The starting design was a minibinder of 66 residues, two helices lying across a largely helical face of its target, a four helix bundle protein from a Flavobacteriales bacterium.

Target: MNLPKADGRFQNQDSKEEELSSKKRFENLEVYQTACKFDNLLCSIFTYERSQKDPGLRAQVLNSSGSCQDNIAEGYERGGNAELMNFLRIAKGSIGESRSQVLRAKEREWISQDECDSLIPLAESISKQLGGYLSYLKKSGMKGERYLKEPGPRYGSDIDLLNLES

Starting binder: MSVSEVLFREFEKRYRKLVKRYRRFRAAMNDGDDDRAEALLAILANYAKRAALYMEDIAKALEEEQ

This is the structural model for those sequences.
């Protein structure tokens, strides 16, 4: 499938690659990358075979983890800070749900303590990063719920608070 | 409820979200917003990958329920 036609040539090749790599994209958000790491680890631990005693558990935890990733990405792409805050709140709830499901799986001994210990800090880190992002957006002078939409997508492209080096 | 029925319900939740994001992707393409369309396509790819996992689990569950 071809992307929609655009001028595929900017400057020289090195300048294009630097410009593209510095583009504000949700994939470059640290919290999104951490959410992907958490989801990948969940998939490797919560296999179909392990979930036989509770057949919905795998689907439920993968769904809540996927929802966290998806809401971060969707909020970022909608182009408004108020919308971004709403989606980040949903993502924060979703990762909390994932953490609860992991703790339940450990209590039922479907995963080991070592596996639980590999997952829980990631979930907590995601929650903390989302909380920090939400706090920053609040401090930028926006009243979250009262400013649900603004005309134009410029605000989303100017904010890249989670694209920090670890 | 059977294993396959539980899995179908979770798949359906995911599928509805996929359809919603697909509509946004099409809107971005219609608006000529190539950067947004490319980003939304990446989101759709993630939804599709997750949907495939559910379908594999559903197939296993149906086979076991025979």
């Amino acid at each position: 499938m071809n992307l929609p036609k655009a001028d595929g040539r900017f400057q020289n090749q090195d300048s294009k690659e630097e410009e593209l790599s510095s583009k504000k994209r949700f994939e470059n958000l640290e919290v999104y990358q951490t959410a992907c790491k958490f989801d990948n680890l969940l998939c490797s631990i919560f296999t179909y075979e392990r979930s036989q005693k509770d057949p919905g558990l795998r689907a439920q935890v993968l769904n809540s983890s996927g929802s966290c990733q998806d809401n971060i990405a969707e909020g970022y792409e909608r182009g408004g800070n108020a919308e971004l805050m709403n989606f980040l709140r949903i993502a924060k709830g979703s990762i909390g749900e994932s953490r609860s499901q992991v703790l339940r799986a450990k209590e039922r001994e479907w995963i080991s303590q070592d596996e639980c210990d590999s997952l829980i800090p990631l979930a907590e880190s995601i929650s903390k990063q989302l909380g920090g992002y939400l706090s920053y957006l609040k401090k930028s002078g926006m009243k979250g719920e009262r400013y649900l939409k603004e005309p134009g997508p410029r605000y989303g492209s100017d904010i890249d608070l989670l694209n920090l080096e670890s | 409820m059977s294993v396959s029925e539980v899995l179908f319900r979770e798949f359906e939740k995911r599928y509805r979200k996929l359809v919603k994001r697909y509509r946004r992707f099409r809107a971005a393409m219609n608006d000529g917003d190539d950067d947004r369309a490319e980003a939304l396509l990446a989101i759709l790819a993630n939804y599709a990958k997750r949907a495939a996992l559910y379908m594999e689990d559903i197939a296993k569950a149906l086979e076991e329920e025979q």

All structures here were computed, and every statement about binding is a prediction from a modeled interface rather than a measurement.

The binder's first helix offered Arg14, Arg21 and Arg24 to the target's acidic Asp70 and Glu74. Its second helix ran from the target's Phe26 and Glu77 at one end of the site to Tyr48 and Arg58 at the other. Each variant was compared with the parent sequence, the best design up to that point.

The first variant, Asp35Arg/Arg36Tyr/Asn46Ser, came out far ahead in the prediction and became the parent sequence. In the second helix, Asp35 had lacked a steady partner, whereas Arg35 formed a salt bridge with the target's Glu77, despite lying near the target's Arg25. Arg36 had hydrogen bonded to the Glu77 backbone; Tyr36 instead lay against the target's Glu74, Glu77 and Arg78 and hydrogen bonded to Glu74. Ser46 gave up a hydrogen bond to the target's Tyr32. A ring covering long charged side chains is a plausible gain, but the three mutations share the credit.

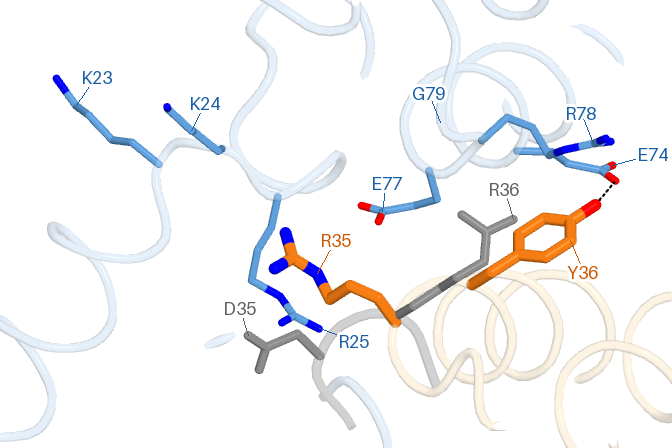
Arg36Tyr and Asp35Arg near the target's Arg25, Glu74, Glu77 and Arg78, with old side chains in gray, new ones in orange and target residues in blue. Dashes in these pictures mark polar contacts in a single prediction; the text goes by what most predictions agree on, which may be fewer bonds.

Leu7His/Tyr47Trp/Leu53Ala was a much poorer predicted binder. In the parent, Leu7 had grazed the target's Tyr48 and Pro55, Tyr47 had hydrogen bonded to its Asp70, and Leu53 had brushed its Arg58. The variant could not be placed reliably, leaving open whether polarity, added bulk or lost surface was responsible.

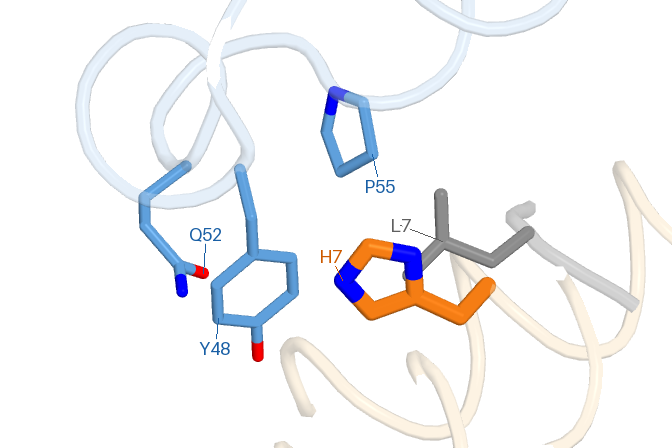
Leu7His beside the target's Tyr48, Gln52 and Pro55.

Tyr15Ala/Glu38Ala also fell far behind in the prediction, with no dependable arrangement on the target. Glu38 had formed a salt bridge with the target's Arg25, which alanine cannot do. Tyr15 had no steady partner across the interface, though it may have supported the binder's own fold.

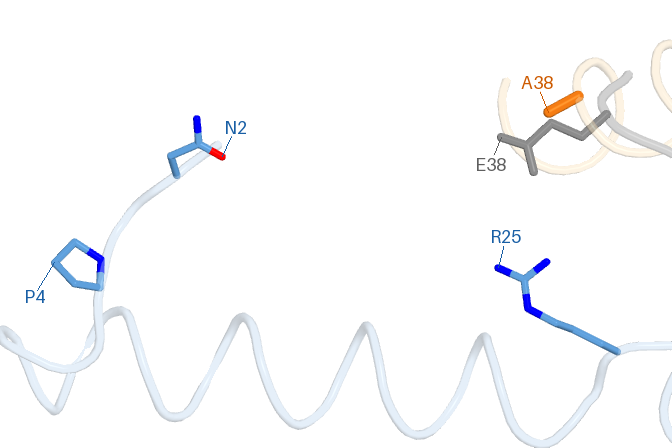
Glu38Ala with the target's Asn2, Pro4 and Arg25.

Arg21Ala/Tyr36Phe was predicted to impair binding severely. Both original residues had engaged the target's Glu74, Arg21 through a salt bridge and Tyr36 through a hydrogen bond. The model gave no trustworthy complex. Since phenylalanine keeps the ring and lacks the hydroxyl, one inference is that this glutamate needed its polar partners.

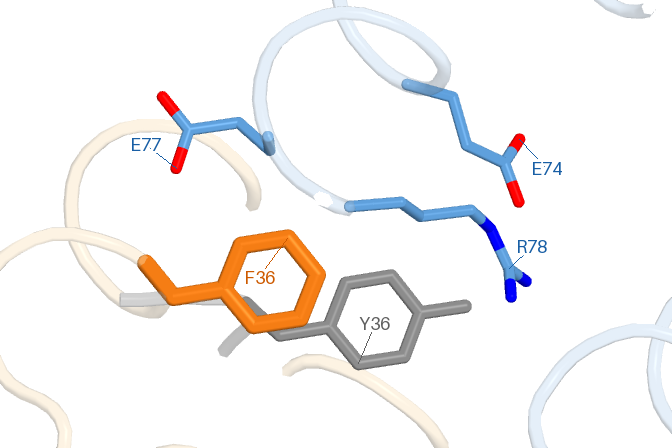
Tyr36Phe next to the target's Glu74, Glu77 and Arg78.

With Tyr36Glu/Ala39Asp/Tyr54Ile, predicted binding was far poorer, and the binder's position became uncertain. Tyr36 and Ala39 had both rested against the target's Glu77, so two new carboxylates there would be expected to meet repulsion. Isoleucine also removed the Tyr54 ring, which had touched and hydrogen bonded to the target's Ala59 and Asn63.

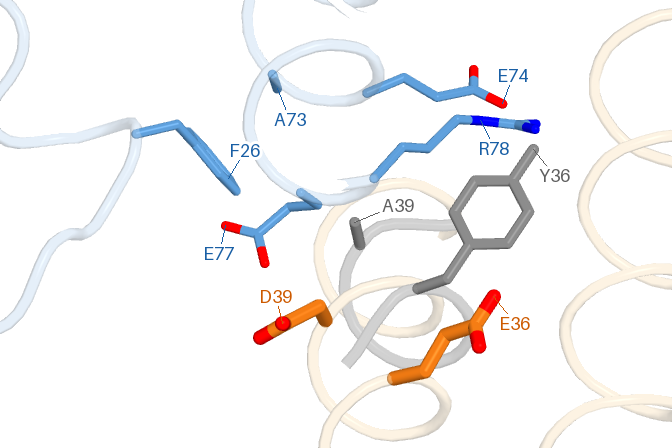
Ala39Asp and Tyr36Glu near the target's Phe26, Glu74, Glu77 and Arg78.

Val3Lys/Lys20Ser was a better predicted binder, and both mutations were carried forward. At the start of the first helix, Val3 had leaned on the target's Pro55. Lys3 kept that contact and added a hydrogen bond to the target's Gln52, as suits a long carbon chain with a polar tip. Ser20 lost the contact that Lys20 had made with the target's Glu165. The new bond may explain the gain, although neither mutation was tried alone.

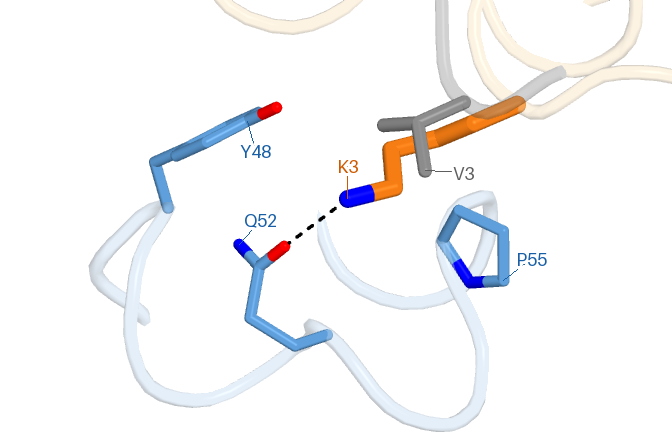
Val3Lys beside the target's Tyr48, Gln52 and Pro55.

Arg35Glu/Tyr36Lys came out far behind the new parent in the prediction and had no reliable placement. Arg35 had hydrogen bonded to the backbone of the target's Lys24 and paired with its Glu77, which a glutamate would tend to repel. Lysine at 36 replaced a ring that had covered the target's Glu74, Glu77 and Arg78, putting positive charge where it could oppose that arginine.

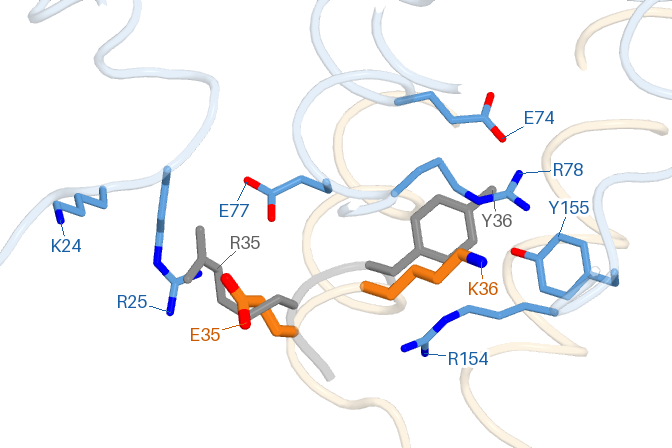
Arg35Glu/Tyr36Lys laid onto the earlier design's pose, with the target's Lys24, Arg25, Glu74, Glu77 and Arg78.

Tyr47Ile, a single mutation in the second helix, was predicted to improve binding and joined the parent sequence. Tyr47 had pressed against the target's Asp70, whereas isoleucine only skimmed it. Farther away, the binder's Val6 gained contact with the target's Pro55. The contacts do not fully explain the improvement; perhaps a smaller side chain let the helices settle more comfortably.

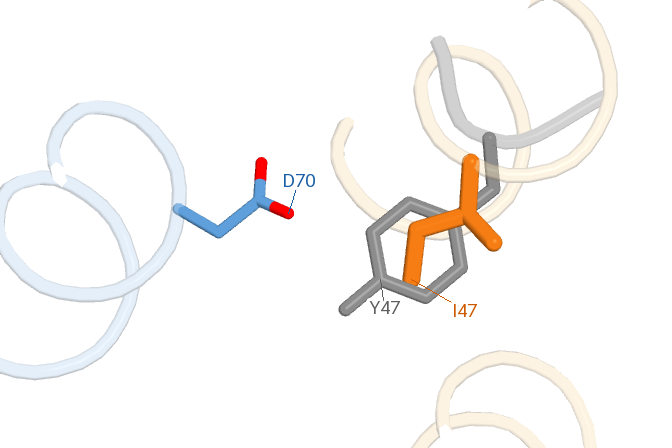
Tyr47Ile next to the target's Asp70.

Arg14Phe was a poorer predicted binder. In the first helix, Arg14 had made a salt bridge with the target's Asp70, while phenylalanine merely brushed the target's Asn63. The binder shifted, and its Arg50 left the target's Asp39 to pair with Asp70. The binder's Glu10 also lost its hydrogen bond to Asn63, and Val6 left Pro55. This suggests that the charge at 14 helped hold the interface in register.

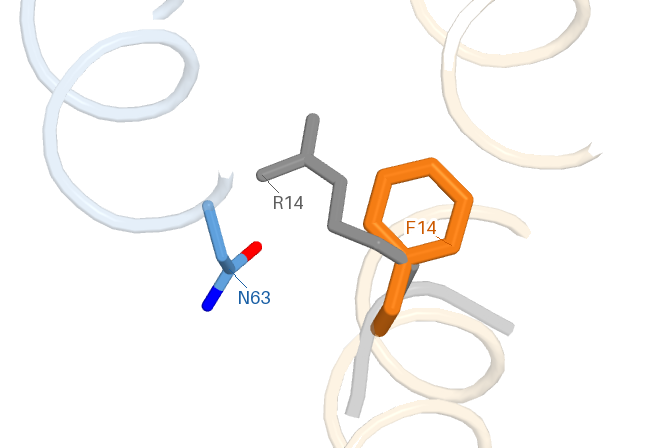
Arg14Phe and the target's Asn63, with the old binder laid onto the new pose.

The prediction put Tyr36Arg/Ala39Ile far behind. Restoring arginine at 36 exchanged the tyrosine's hydrogen bond and broad contact for a positive charge close to the target's Arg78. Ile39 touched the target's Phe26 and Glu77, as alanine had, so its bulk found no new partner. The binder's Leu40 also lost contact with the target's Glu74. Repulsion and lost coverage are likely contributors, though crowding at 39 cannot be excluded.

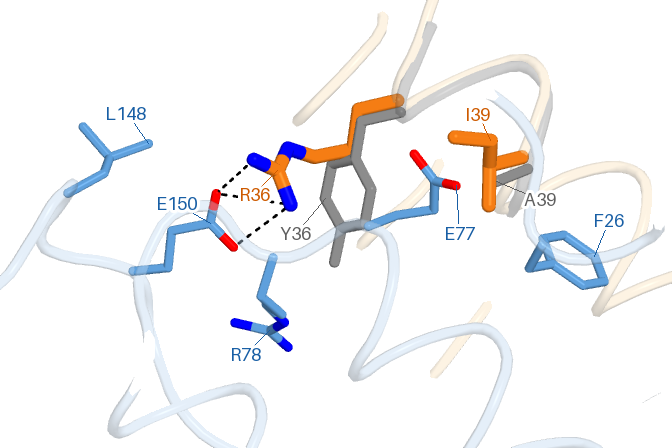
Tyr36Arg/Ala39Ile near the target's Phe26, Glu77 and Arg78, with the old binder laid onto the new pose.

Lys13Met/Lys17Ala was predicted to weaken binding greatly, and the model could not settle on a complex. Lys13 had only glanced off the target's Asn63, and Lys17 had no steady partner, so direct contacts do not explain this. Removing positive charge from a helix facing acidic residues is one possible cause.

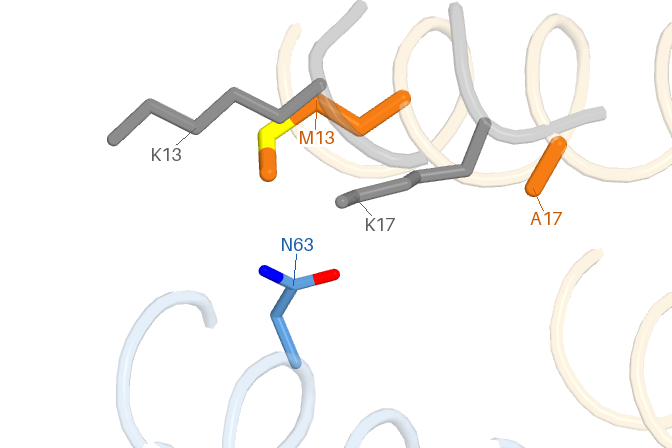
Lys13Met/Lys17Ala with the target's Asn63.

Glu10Lys/Arg24Lys made a far poorer predicted binder, which sat differently on the target. Glu10 had nestled against the target's Ala59 and Gln60, hydrogen bonding to Gln60 and Asn63; lysine kept only a bond to Asn63. The binder's residue 24 left the target's Glu74 and paired with its Glu27. Keeping a positive charge there did not preserve the pairing, at least alongside the charge reversal at 10.

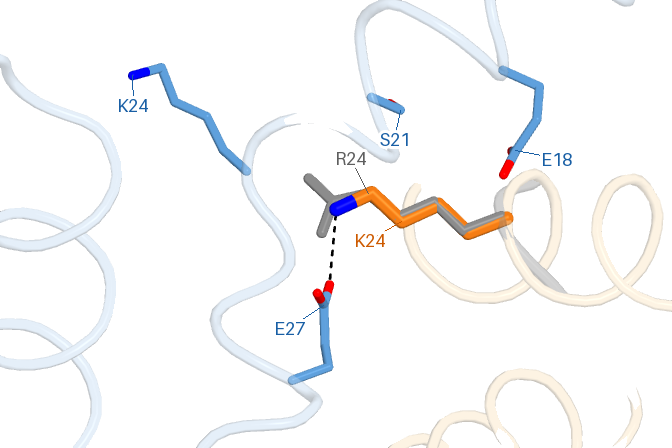
Arg24Lys near the target's Glu18, Ser21, Lys24 and Glu27, with the old binder laid onto the new pose.

Arg14His/Glu64Ala trailed far behind in the prediction. Histidine, shorter than arginine and mostly neutral, lost the salt bridge to the target's Asp70 and made only slight contact with Asn63. Near the binder's C terminus, Ala64 gave up the glutamate's contact and hydrogen bond with the target's Tyr48. As with phenylalanine at 14, the binder shifted and its Glu10 lost the bond to Asn63, again pointing to the arginine as an anchor.

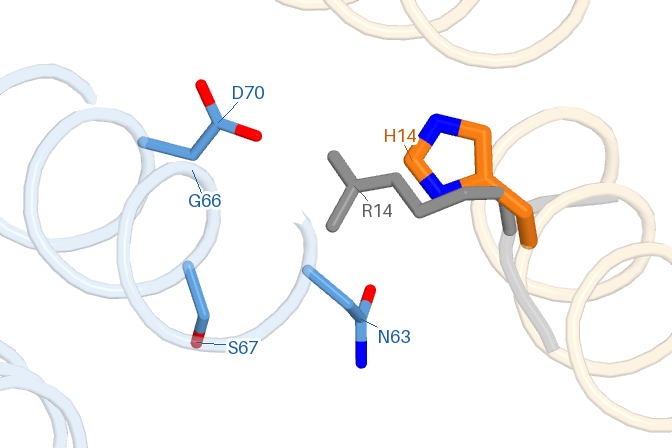
Arg14His beside the target's Asn63, Gly66, Ser67 and Asp70.

For Ala39Phe/Ile47Val/Ala61Met, the prediction was much poorer binding. Phe39 extended the alanine's contacts to the target's Ala73 and Glu74, while Val47 skimmed Asp70 as isoleucine had. Met61 lost a backbone hydrogen bond to the target's Tyr48. The binder moved, and its Lys3 left the target's Gln52 and Pro55. Larger side chains in two close-fitting places may have displaced it, despite the extra local contact.

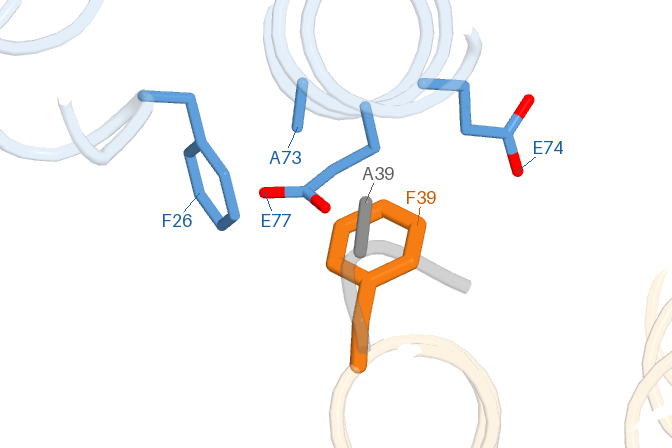
Ala39Phe among the target's Phe26, Ala73, Glu74 and Glu77.

Leu53Ile came out behind in the prediction. Leucine, in the second helix, had rested against the target's Arg58, but isoleucine scarcely reached it, and the binder's Val6 lost contact with the target's Pro55. The two side chains have the same atoms, so shape probably mattered: isoleucine branches nearer the backbone and is somewhat less suited to a helix.

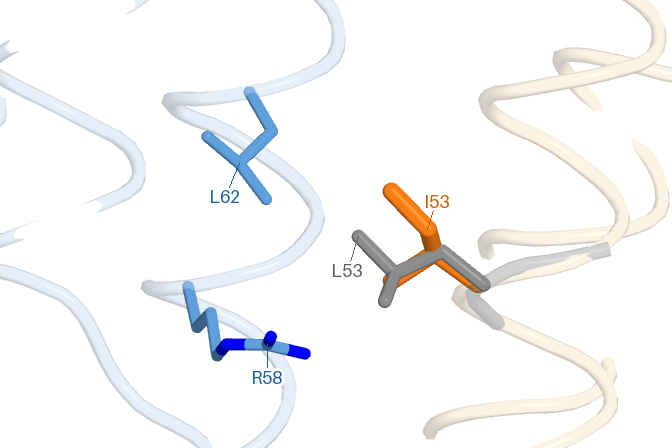
Leu53Ile beside the target's Arg58 and Leu62.

Lys3Gln/Ala39Pro was predicted to impair binding heavily, leaving no credible placement. Lys3 had engaged the target's Gln52 and Pro55, and Ala39 its Phe26 and Glu77. Glutamine can still form hydrogen bonds, whereas proline tends to break a helix, making it the likelier but unproven cause.

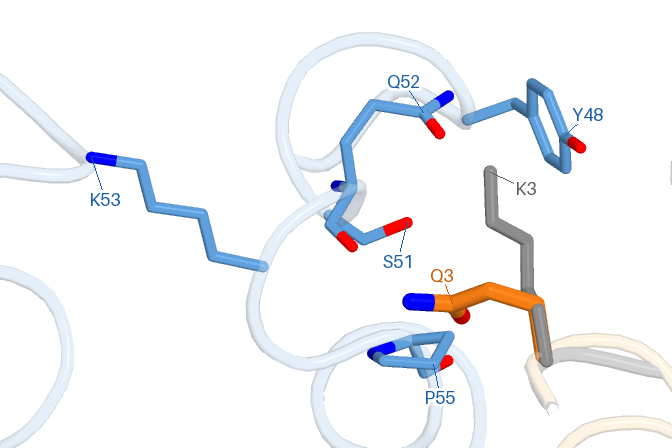
Lys3Gln laid onto the earlier design's pose, with the target's Tyr48, Gln52 and Pro55.

Glu10Met/Tyr36Arg was a far poorer predicted binder, and its position remained unresolved. Methionine could not be expected to reproduce the hydrogen bonds from Glu10 to the target's Gln60 and Asn63. Arginine again removed the ring that had covered the target's Glu74, Glu77 and Arg78. Either loss could have contributed.

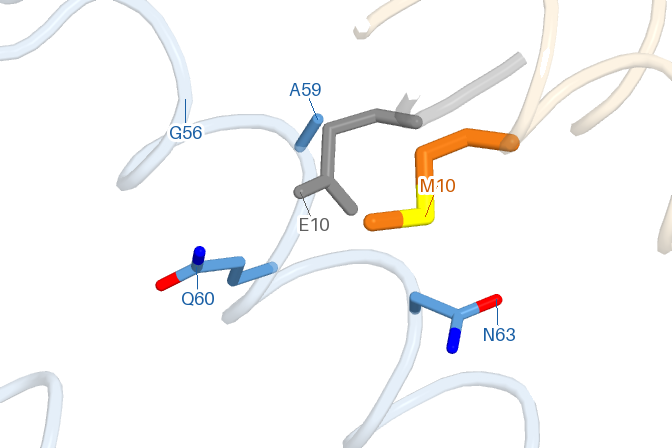
Glu10Met near the target's Gly56, Ala59, Gln60 and Asn63.

The best design overall therefore carried Val3Lys/Lys20Ser/Asp35Arg/Arg36Tyr/Asn46Ser/Tyr47Ile. It came out far ahead of the starting design in the prediction, with a confidently modeled interface.

Final binder: MSKSEVLFREFEKRYRKLVSRYRRFRAAMNDGDDRYAEALLAILASIAKRAALYMEDIAKALEEEQ

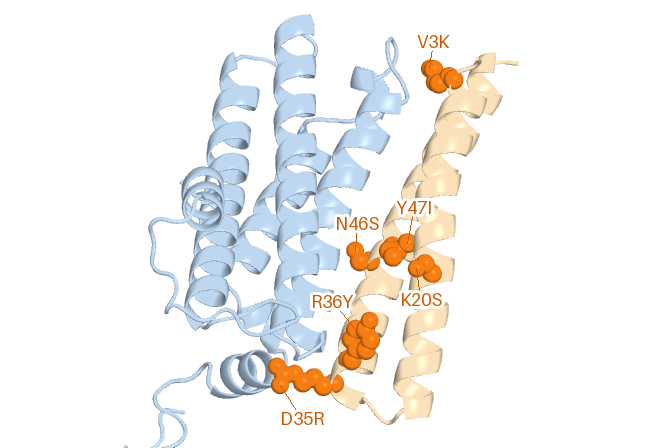
The whole final complex, with the target in pale blue, the binder in pale orange and side chains that differ from the start as orange spheres.

For this target, the predictions favored positive side chains facing its acidic stretch: binder Arg14 at Asp70, Arg21 and Arg24 at Glu74, and Arg35 at Glu77. They favored a ring with a hydroxyl at 36, covering the target's Glu74, Glu77 and Arg78, and a small alanine at 39 beside its Phe26. Isoleucine was preferred to tyrosine at 47, and leucine to isoleucine at 53. Only positions 14, 47 and 53 were changed alone, so the other preferences are less certain.

Along the rest of the site, the favored design used side chains that combine close contact with polar bonding. Binder Glu10 and Tyr54 met the target's Ala59 and Asn63, Lys3 met Gln52 and Pro55, and Glu64 met Tyr48. Binder Arg50 and Asp57 paired with the target's Asp39 and Arg58.

The predictions argued against uncharged replacements for binder Arg14, acids facing the target's Glu77, positive charge at 36, bulk or proline at 39, and giving up the glutamate at 10. They also counseled care with residues that made little direct contact, such as the binder's Lys13 and Lys17.